Scientist: The target is a nucleotidyltransferase domain-containing protein from a Bacteroidales bacterium. The site is mostly helical, with some strand and loop residues, and the binder is a nanobody.

Target sequence: MNIAIQNLASDLKSRFPEICFAFLFGSSQDGEVREGADIDLAVWLEDPSKRAELIPRIIGVVEAVVPRISCDLTLLNDAGEQLAFEALTGRELFIRDEAMDHYAAWYSLTCREYEDTIAWMKKQLLYRGYEVQWDH

Starting nanobody: DVQLVESGGGVVQPGGSLRLSCVASGYSVSDAWVGWYRQAPGKEREKVAHIDIFGRTNYADSAKGRFTISRDESKNTVYLQMNSLRPEDTAAYYCRAIAPEPDGDYWGQGTLVTVSS

Predicted structure:
């Protein structure tokens, strides 16, 4: 089934002012998800001490928007470097303008940690002679 | 020292086009997340478009289909091609670069775009 990524992004942004920025990653990032599969969602919370309250509520909204799919939520505030990089290379749902300082710090740190991997990925894209278009 | 210098702003009639340039020095634009922002009088600054280190682009709804962000690594420049301009596109336009370094968040000084008959 195809998920309505724009609807998911809009619902999360409007319902959760506590989410600074959010990404889809893994196999679900292009919007094609098999029934019974997971959606991998990554979020940065403005105040991660509220995670116990917020995580179940966020999962509930995602599963209401995308029925018959379970949501696997990663909290970027305390994710390891590998999960941060997977989210960074995933599909952007939204980044709040007022949260750009948090995003900038996270983006810069993650890219520094993965400098060699990023260089290799850029060489692969250049070698193949085409670009992958990420739009919404 | 990293510097970002915008140019290409000006006065244009509705329906016209402008190409903004953001020339970077001190850092390669291909190693940075680069975005274009705008701020109209009395409004908050908003992101219009960005291009990441992999060349992936993202656009605000107000810009989709009319604006194109691109980069030219050989000139260390990021462009914003603005087509079908409207009076509501009137704003100061700013370039922002996020480089993979501590305190690597840089802004240009801006270039003014006025769309009026």

Colleague: Every structure and binding outcome here comes from computation rather than experiment. Numbering runs sequentially along each chain, with no antibody scheme. Mutations are in the binder, their contact partners are in the target, and each variant is compared with the parent, the best design so far.

Scientist: W33 in CDR1 rests against M100, Y103 and Y107, and F54 in CDR2 against T89, I118 and M121. Does W33Y+F54L weaken binding?

Colleague: Yes, it is predicted to. No reliable binding arrangement emerges. Both side chains shrink, so they may cover this largely nonpolar surface less well.

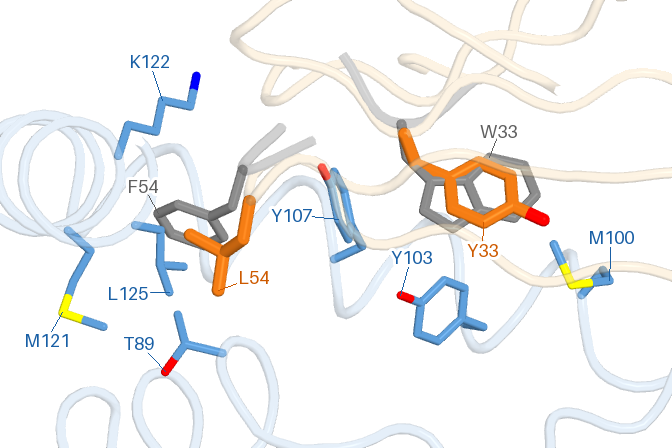
W33Y+F54L, with old side chains gray, new ones orange and target residues blue, including T89, Y103 and Y107. Only one of the repeated predictions is pictured each time, with dashes for its possible hydrogen bonds; the text counts only contacts that most of the models share.

Scientist: D31 forms a salt bridge with K122, D52 grazes Y107, and R96 in CDR3 touches M100 and pairs with D101. With D31G+D52E+R96V, is the binder less sticky?

Colleague: Yes, far less in the prediction, and its placement is uncertain. Removing both salt-bridging side chains is a plausible cause.

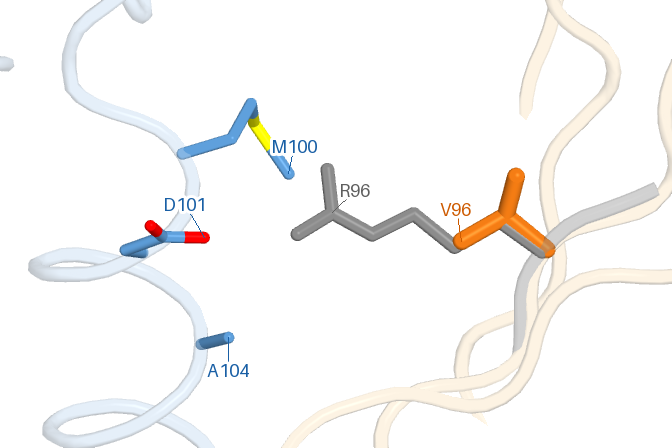
R96V laid onto the parent's pose, beside target M100, D101 and A104.

Scientist: In CDR2, R56 hydrogen-bonds to the backbone of L88, T89 and G90, and N58 brushes E92. D105 in CDR3 sits near the similarly charged D101. Does R56K+N58Y+D105L favour binding or disfavour it?

Colleague: The prediction favours it, and this becomes the parent. K56 bonds to Q29 and the T89 and G90 backbone. Y58 lies against R91 and E92, bonding to the latter's backbone, while L105 contacts M100, D101 and A104. Added packing and relief of charge repulsion probably outweigh losses such as binder R96's salt bridge, though no mutation can take sole credit.

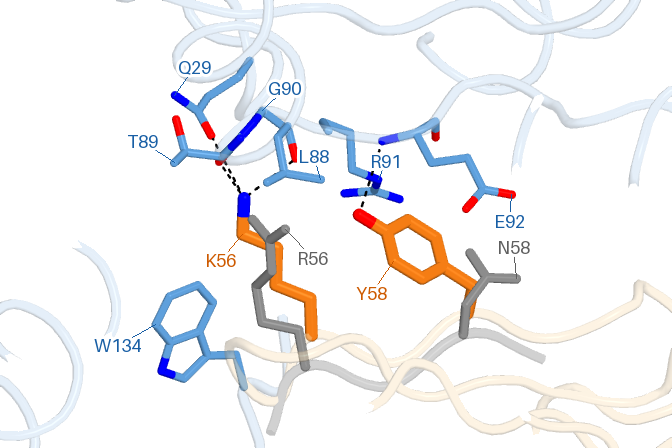
R56K+N58Y near target Q29, T89, G90, R91 and E92.

Scientist: I98 in CDR3 nestles among M100, Y103, A104 and Y107. Is I98V expected to increase affinity?

Colleague: No, little change is expected, so the parent stays. Valine keeps all those partners except Y107. Elsewhere, binder Y37 gains a hydrogen bond to target D97 while binder K47 loses its salt bridge to E92, so gains and losses may cancel.

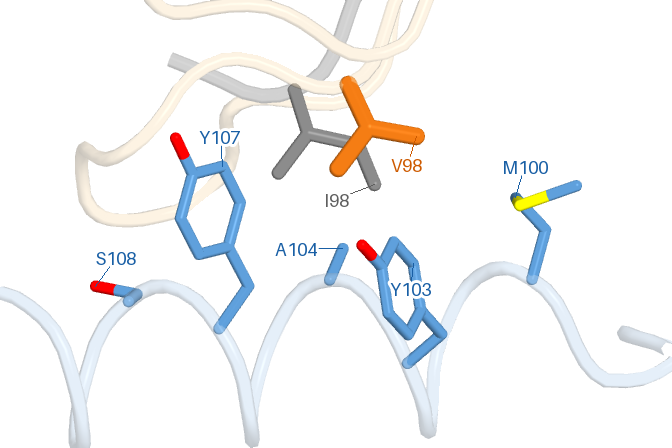
I98V among target M100, Y103, A104 and Y107.

Scientist: G55 in CDR2 has no stable contact, and R96 leans on M100. Does G55A+R96Y weaken binding?

Colleague: Yes, predicted binding weakens. A55 only skims W134, and Y96 still meets M100. Binder Y58, I98 and L105 each lose some packing, suggesting a looser fit.

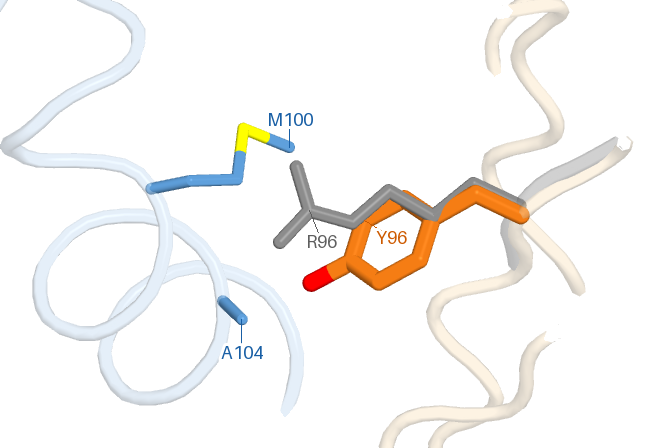
R96Y beside target M100 and A104.

Scientist: The backbone of S30 in CDR1 bonds to K122. F54 touches L88, T89, I118 and M121, and Y58 covers R91 and E92. Does S30T+F54Y+Y58I make the binder less sticky?

Colleague: Yes, much less, as modelled. The binder shifts, T30 and I58 make no lasting contact, and Y54 meets F85. Losing the ring at 58 or bringing a hydroxyl into a nonpolar patch could each contribute.

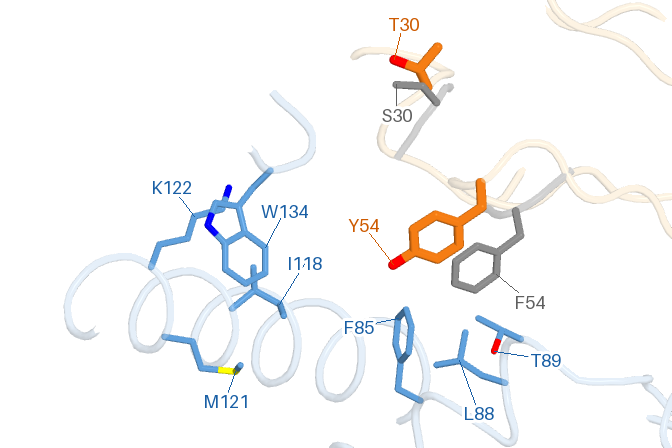
S30T+F54Y with target F85, T89, I118 and K122.

Scientist: Y58 also hydrogen-bonds to the E92 backbone. Does Y58K alone favour binding or disfavour it?

Colleague: It disfavours it, by the prediction. K58 touches E92 and forms a salt bridge with it, but the backbone bond and R91 contact go, as does binder H50's bond to E92. Charge pairing apparently cannot replace tyrosine's broad ring and hydrogen bond.

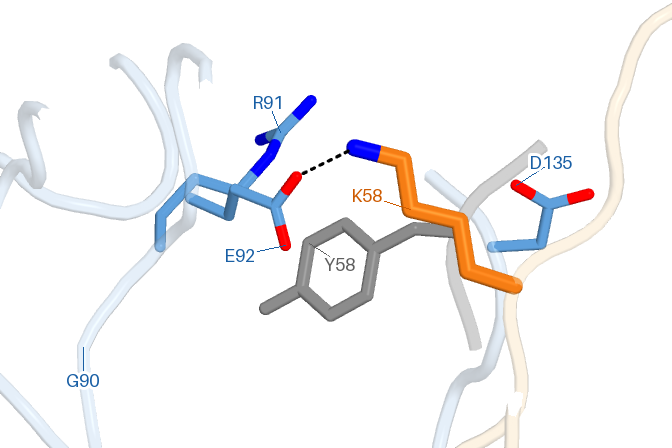
Y58K beside target G90, R91 and E92.

Scientist: W33 covers M100, Y103 and Y107, F54 occupies the patch around T89, and G55 has no steady partner. Is W33L+F54Y+G55V expected to increase affinity?

Colleague: No, a large decrease is expected, with no dependable pose to inspect. Leucine offers less surface than tryptophan, and valine may strain a loop shaped around glycine, but those are inferences.

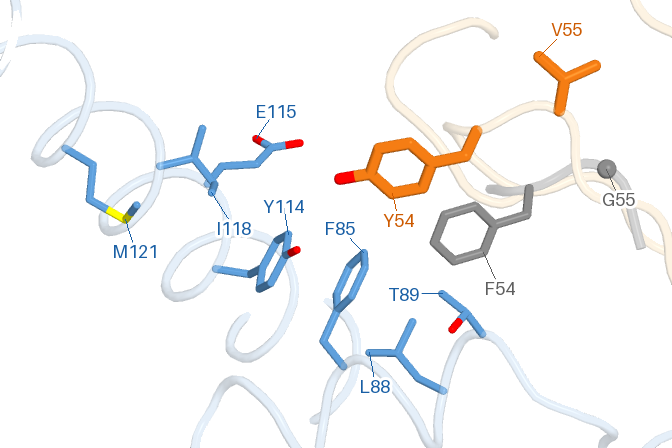
F54Y+G55V near target L88, T89, I118 and M121.

Scientist: F54 sits in that same patch, A99's backbone in CDR3 bonds to S108, and L105 contacts M100, D101 and A104. Does F54I+A99Q+L105V weaken binding?

Colleague: Yes, the computed loss is large. I54 retains T89 and I118, but Q99 scarcely reaches S108 and V105 only grazes A104. Thinner contact across both loops probably explains it.

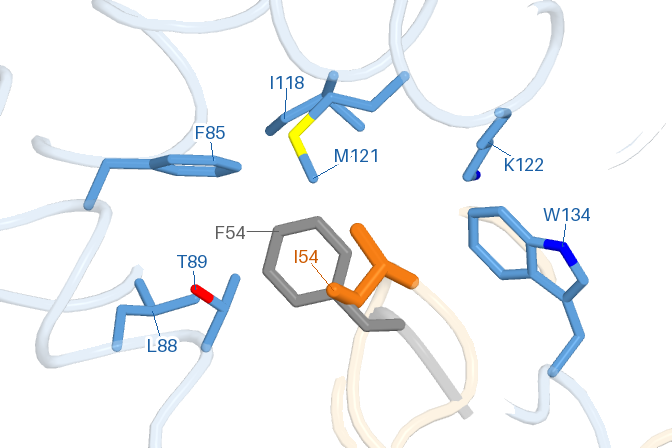
F54I near target L88, T89, I118 and M121.

Scientist: Again F54 lies by T89, G55 is free, and L105 spans M100, D101 and A104. With F54M+G55L+L105F, is the binder less sticky?

Colleague: Yes, it is predicted to be far less sticky. M54 touches T89, M121 and L125, L55 brushes Q133, and F105 keeps only A104. Extra bulk at 55 or 105 may fit poorly, but the mutations' effects cannot be separated.

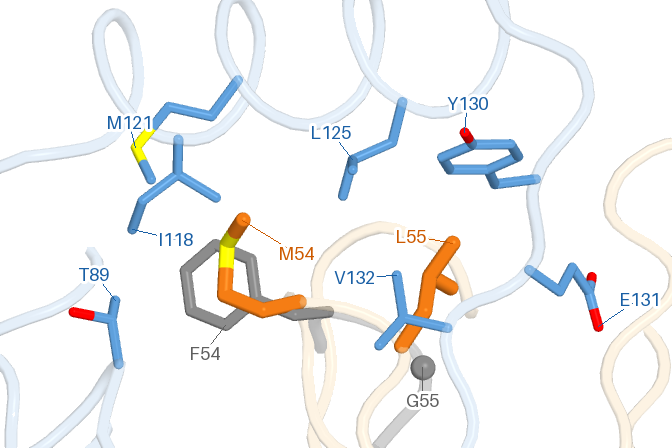
F54M+G55L with target T89, M121 and L125.

Scientist: F54 reaches L88, T89, I118 and M121, while Y58 lies along R91 and E92. Does F54L+Y58N favour binding or disfavour it?

Colleague: The prediction disfavours it. L54 contacts F85 and T89, while N58 merely skims G90, R91 and E92. As with Y58K, losing tyrosine's packing and backbone bond is a likely cost.

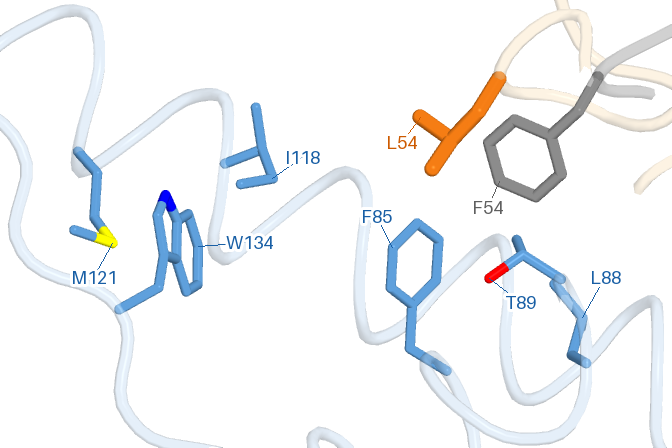
F54L near target F85, L88 and T89.

Scientist: D31 now only brushes K122, F54 fills its patch around T89, and I98 touches M100, Y103, A104 and Y107. Is D31Y+F54Y+I98V expected to increase affinity?

Colleague: No, a decrease is expected. The binder repositions: Y31's backbone bonds to Y107, Y54 keeps only T89, and V98 loses M100. Since I98V alone looks neutral, suspicion falls on the tyrosines.

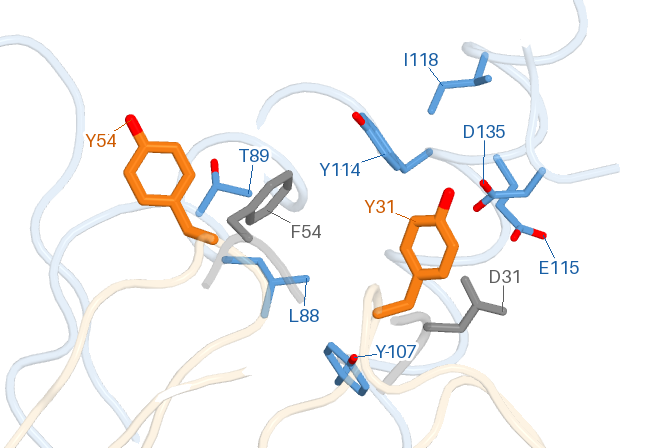
D31Y+F54Y with target L88, T89, Y107 and I118.

Scientist: With F54 on that patch and R96 against M100, does F54W+R96D weaken binding?

Colleague: Yes, severely in the prediction, which yields no trustworthy pose. Tryptophan may crowd the patch, and aspartate may repel the target's nearby D101.

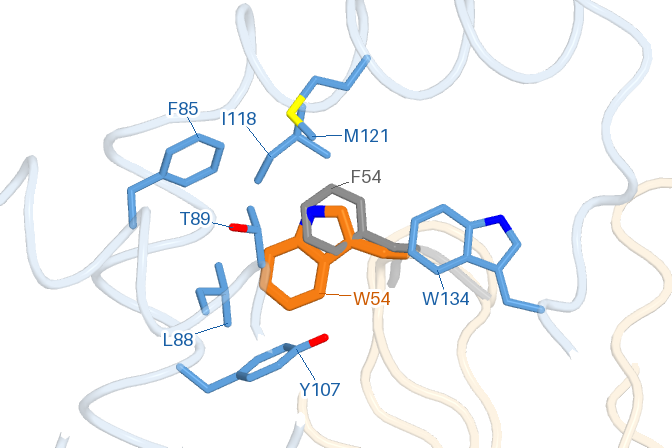
F54W laid onto the parent's pose, near target L88, T89, I118 and M121.

Scientist: K56 bonds to Q29, T89 and G90, while I98 and L105 share the helix bearing target M100 and A104. Does K56R+I98V+L105R leave the binder less sticky?

Colleague: Yes, less sticky as modelled. In a shifted pose, R56 bonds only to the G90 backbone and V98 loses Y107. R105 forms a salt bridge with D101 but gives up M100. The new charge pair seems insufficient to offset the losses.

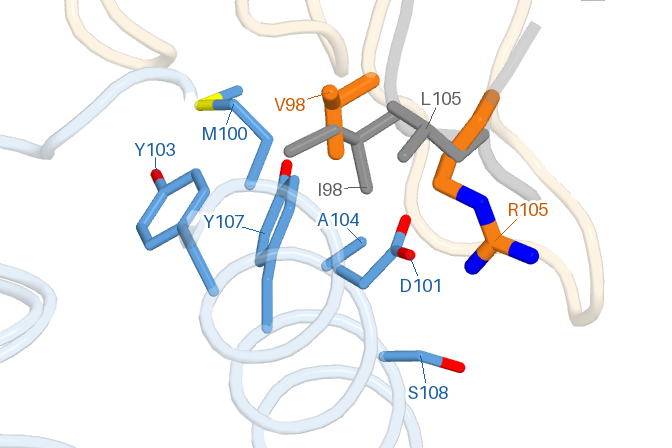
I98V+L105R beside target M100, D101, A104 and Y107.

Scientist: I98 contacts M100, Y103, A104 and Y107, and A99's backbone bonds to S108. Does I98V+A99T favour binding or disfavour it?

Colleague: It favours predicted binding, and this becomes the parent. V98 loses Y107, which T99 just grazes. Elsewhere, binder W33 and Y37 gain hydrogen bonds to target E92 and D97, respectively, while some other contacts go. Given the neutral I98V result, A99T appears to help in this pairing, perhaps by reseating the loop. Its own contacts don't explain the gain.

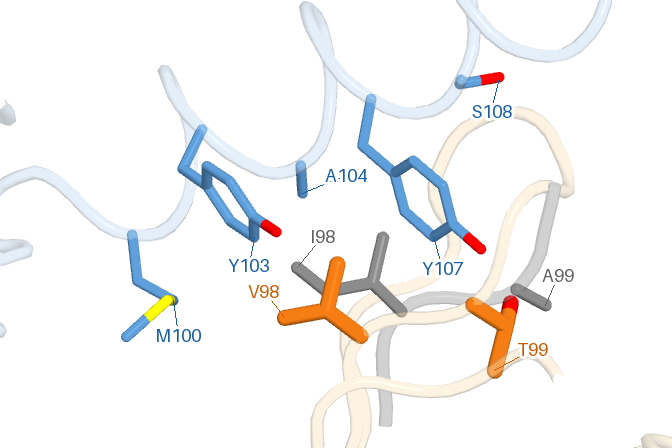
I98V+A99T beside target Y103, A104, Y107 and S108.

Scientist: In this parent, D31 pairs with K122 and bonds through its backbone to Y107, while L105 touches M100 and D101. Is D31Q+L105Y expected to increase affinity?

Colleague: No, a steep drop is expected. Q31 keeps the backbone bond but cannot form the salt bridge. Y105 touches D101 and A104, and both it and binder V98 lose target M100. Either the missing charge pair or the reduced nonpolar packing could be responsible.

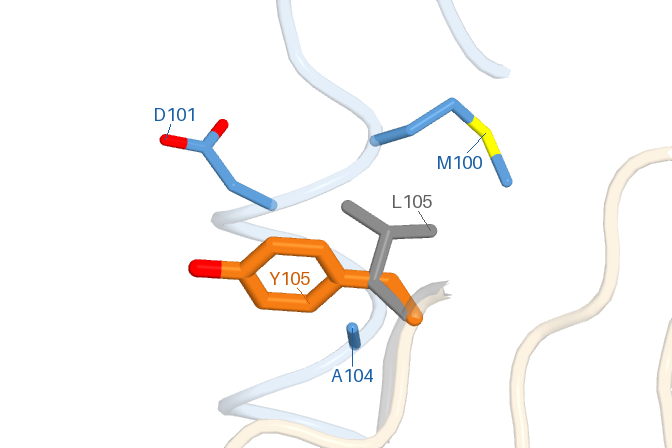
L105Y beside target M100, D101 and A104.

Scientist: F54 now rests on T89, K122 and L125. Does F54M weaken binding?

Colleague: No, it is predicted to strengthen it, and the mutation is kept. M54 itself packs only against T89, but binder W33 regains Y107 and binder K56 regains its bonds to Q29 and the T89 backbone. Binder D52 no longer sits close to the like-charged target E92, although binder Y37 loses D97. Flexible methionine may let its neighbours settle better.

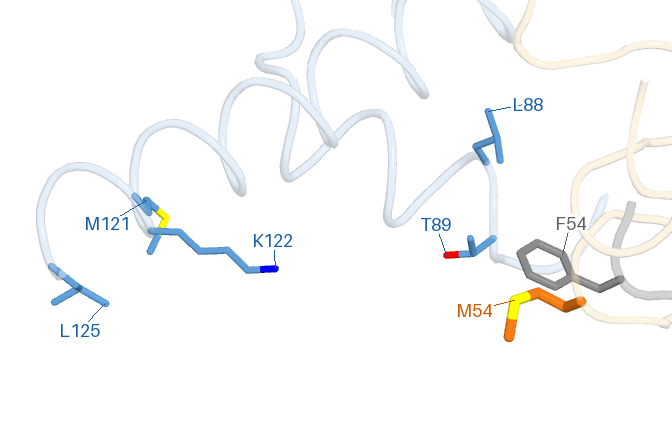
F54M near target T89, K122 and L125.

Scientist: Which design is best overall?

Colleague: The one carrying F54M+R56K+N58Y+I98V+A99T+D105L. It is predicted to bind far better than the start, with a confidently modelled interface.

Final sequence: DVQLVESGGGVVQPGGSLRLSCVASGYSVSDAWVGWYRQAPGKEREKVAHIDIMGKTYYADSAKGRFTISRDESKNTVYLQMNSLRPEDTAAYYCRAVTPEPDGLYWGQGTLVTVSS

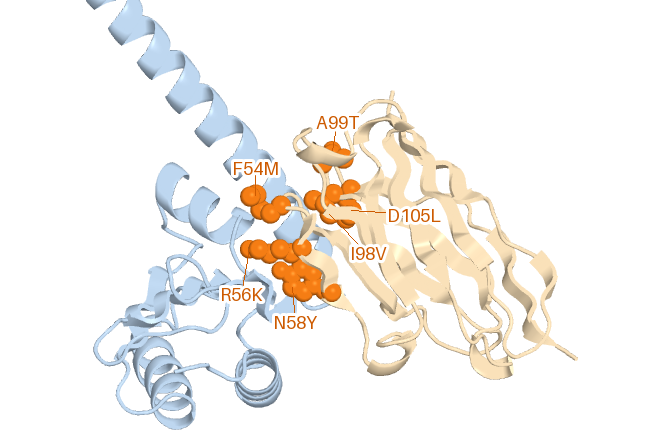
The final complex, with the target pale blue, the binder pale orange and side chains that differ from the start as orange spheres.

Scientist: What does this target want from a binder?

Colleague: The predictions favour nonpolar cover for the target helix bearing M100, Y103, A104 and Y107. The binder supplies it with a large aromatic at W33, valine or isoleucine at 98, and leucine at 105, supported by R96. Binder P100 and P102 extend the contact to target C111 and R112, and T99 seems to help indirectly alongside V98.

Around target E92, the predictions favour hydrogen bonds combined with packing, from binder Y58 and H50, plus a salt bridge from binder K47. Lysine at 56 suits target Q29 and the T89 and G90 backbone. At 54, methionine beats phenylalanine in the final setting, despite also appearing in a much poorer combination.

The clearest thing to avoid is replacing Y58, since lysine alone lowers predicted binding. The predictions also discourage shrinking W33, enlarging G55, replacing D31, R96 or L105, and putting branched or larger aromatic side chains at 54, though those warnings all rest on variants with several mutations.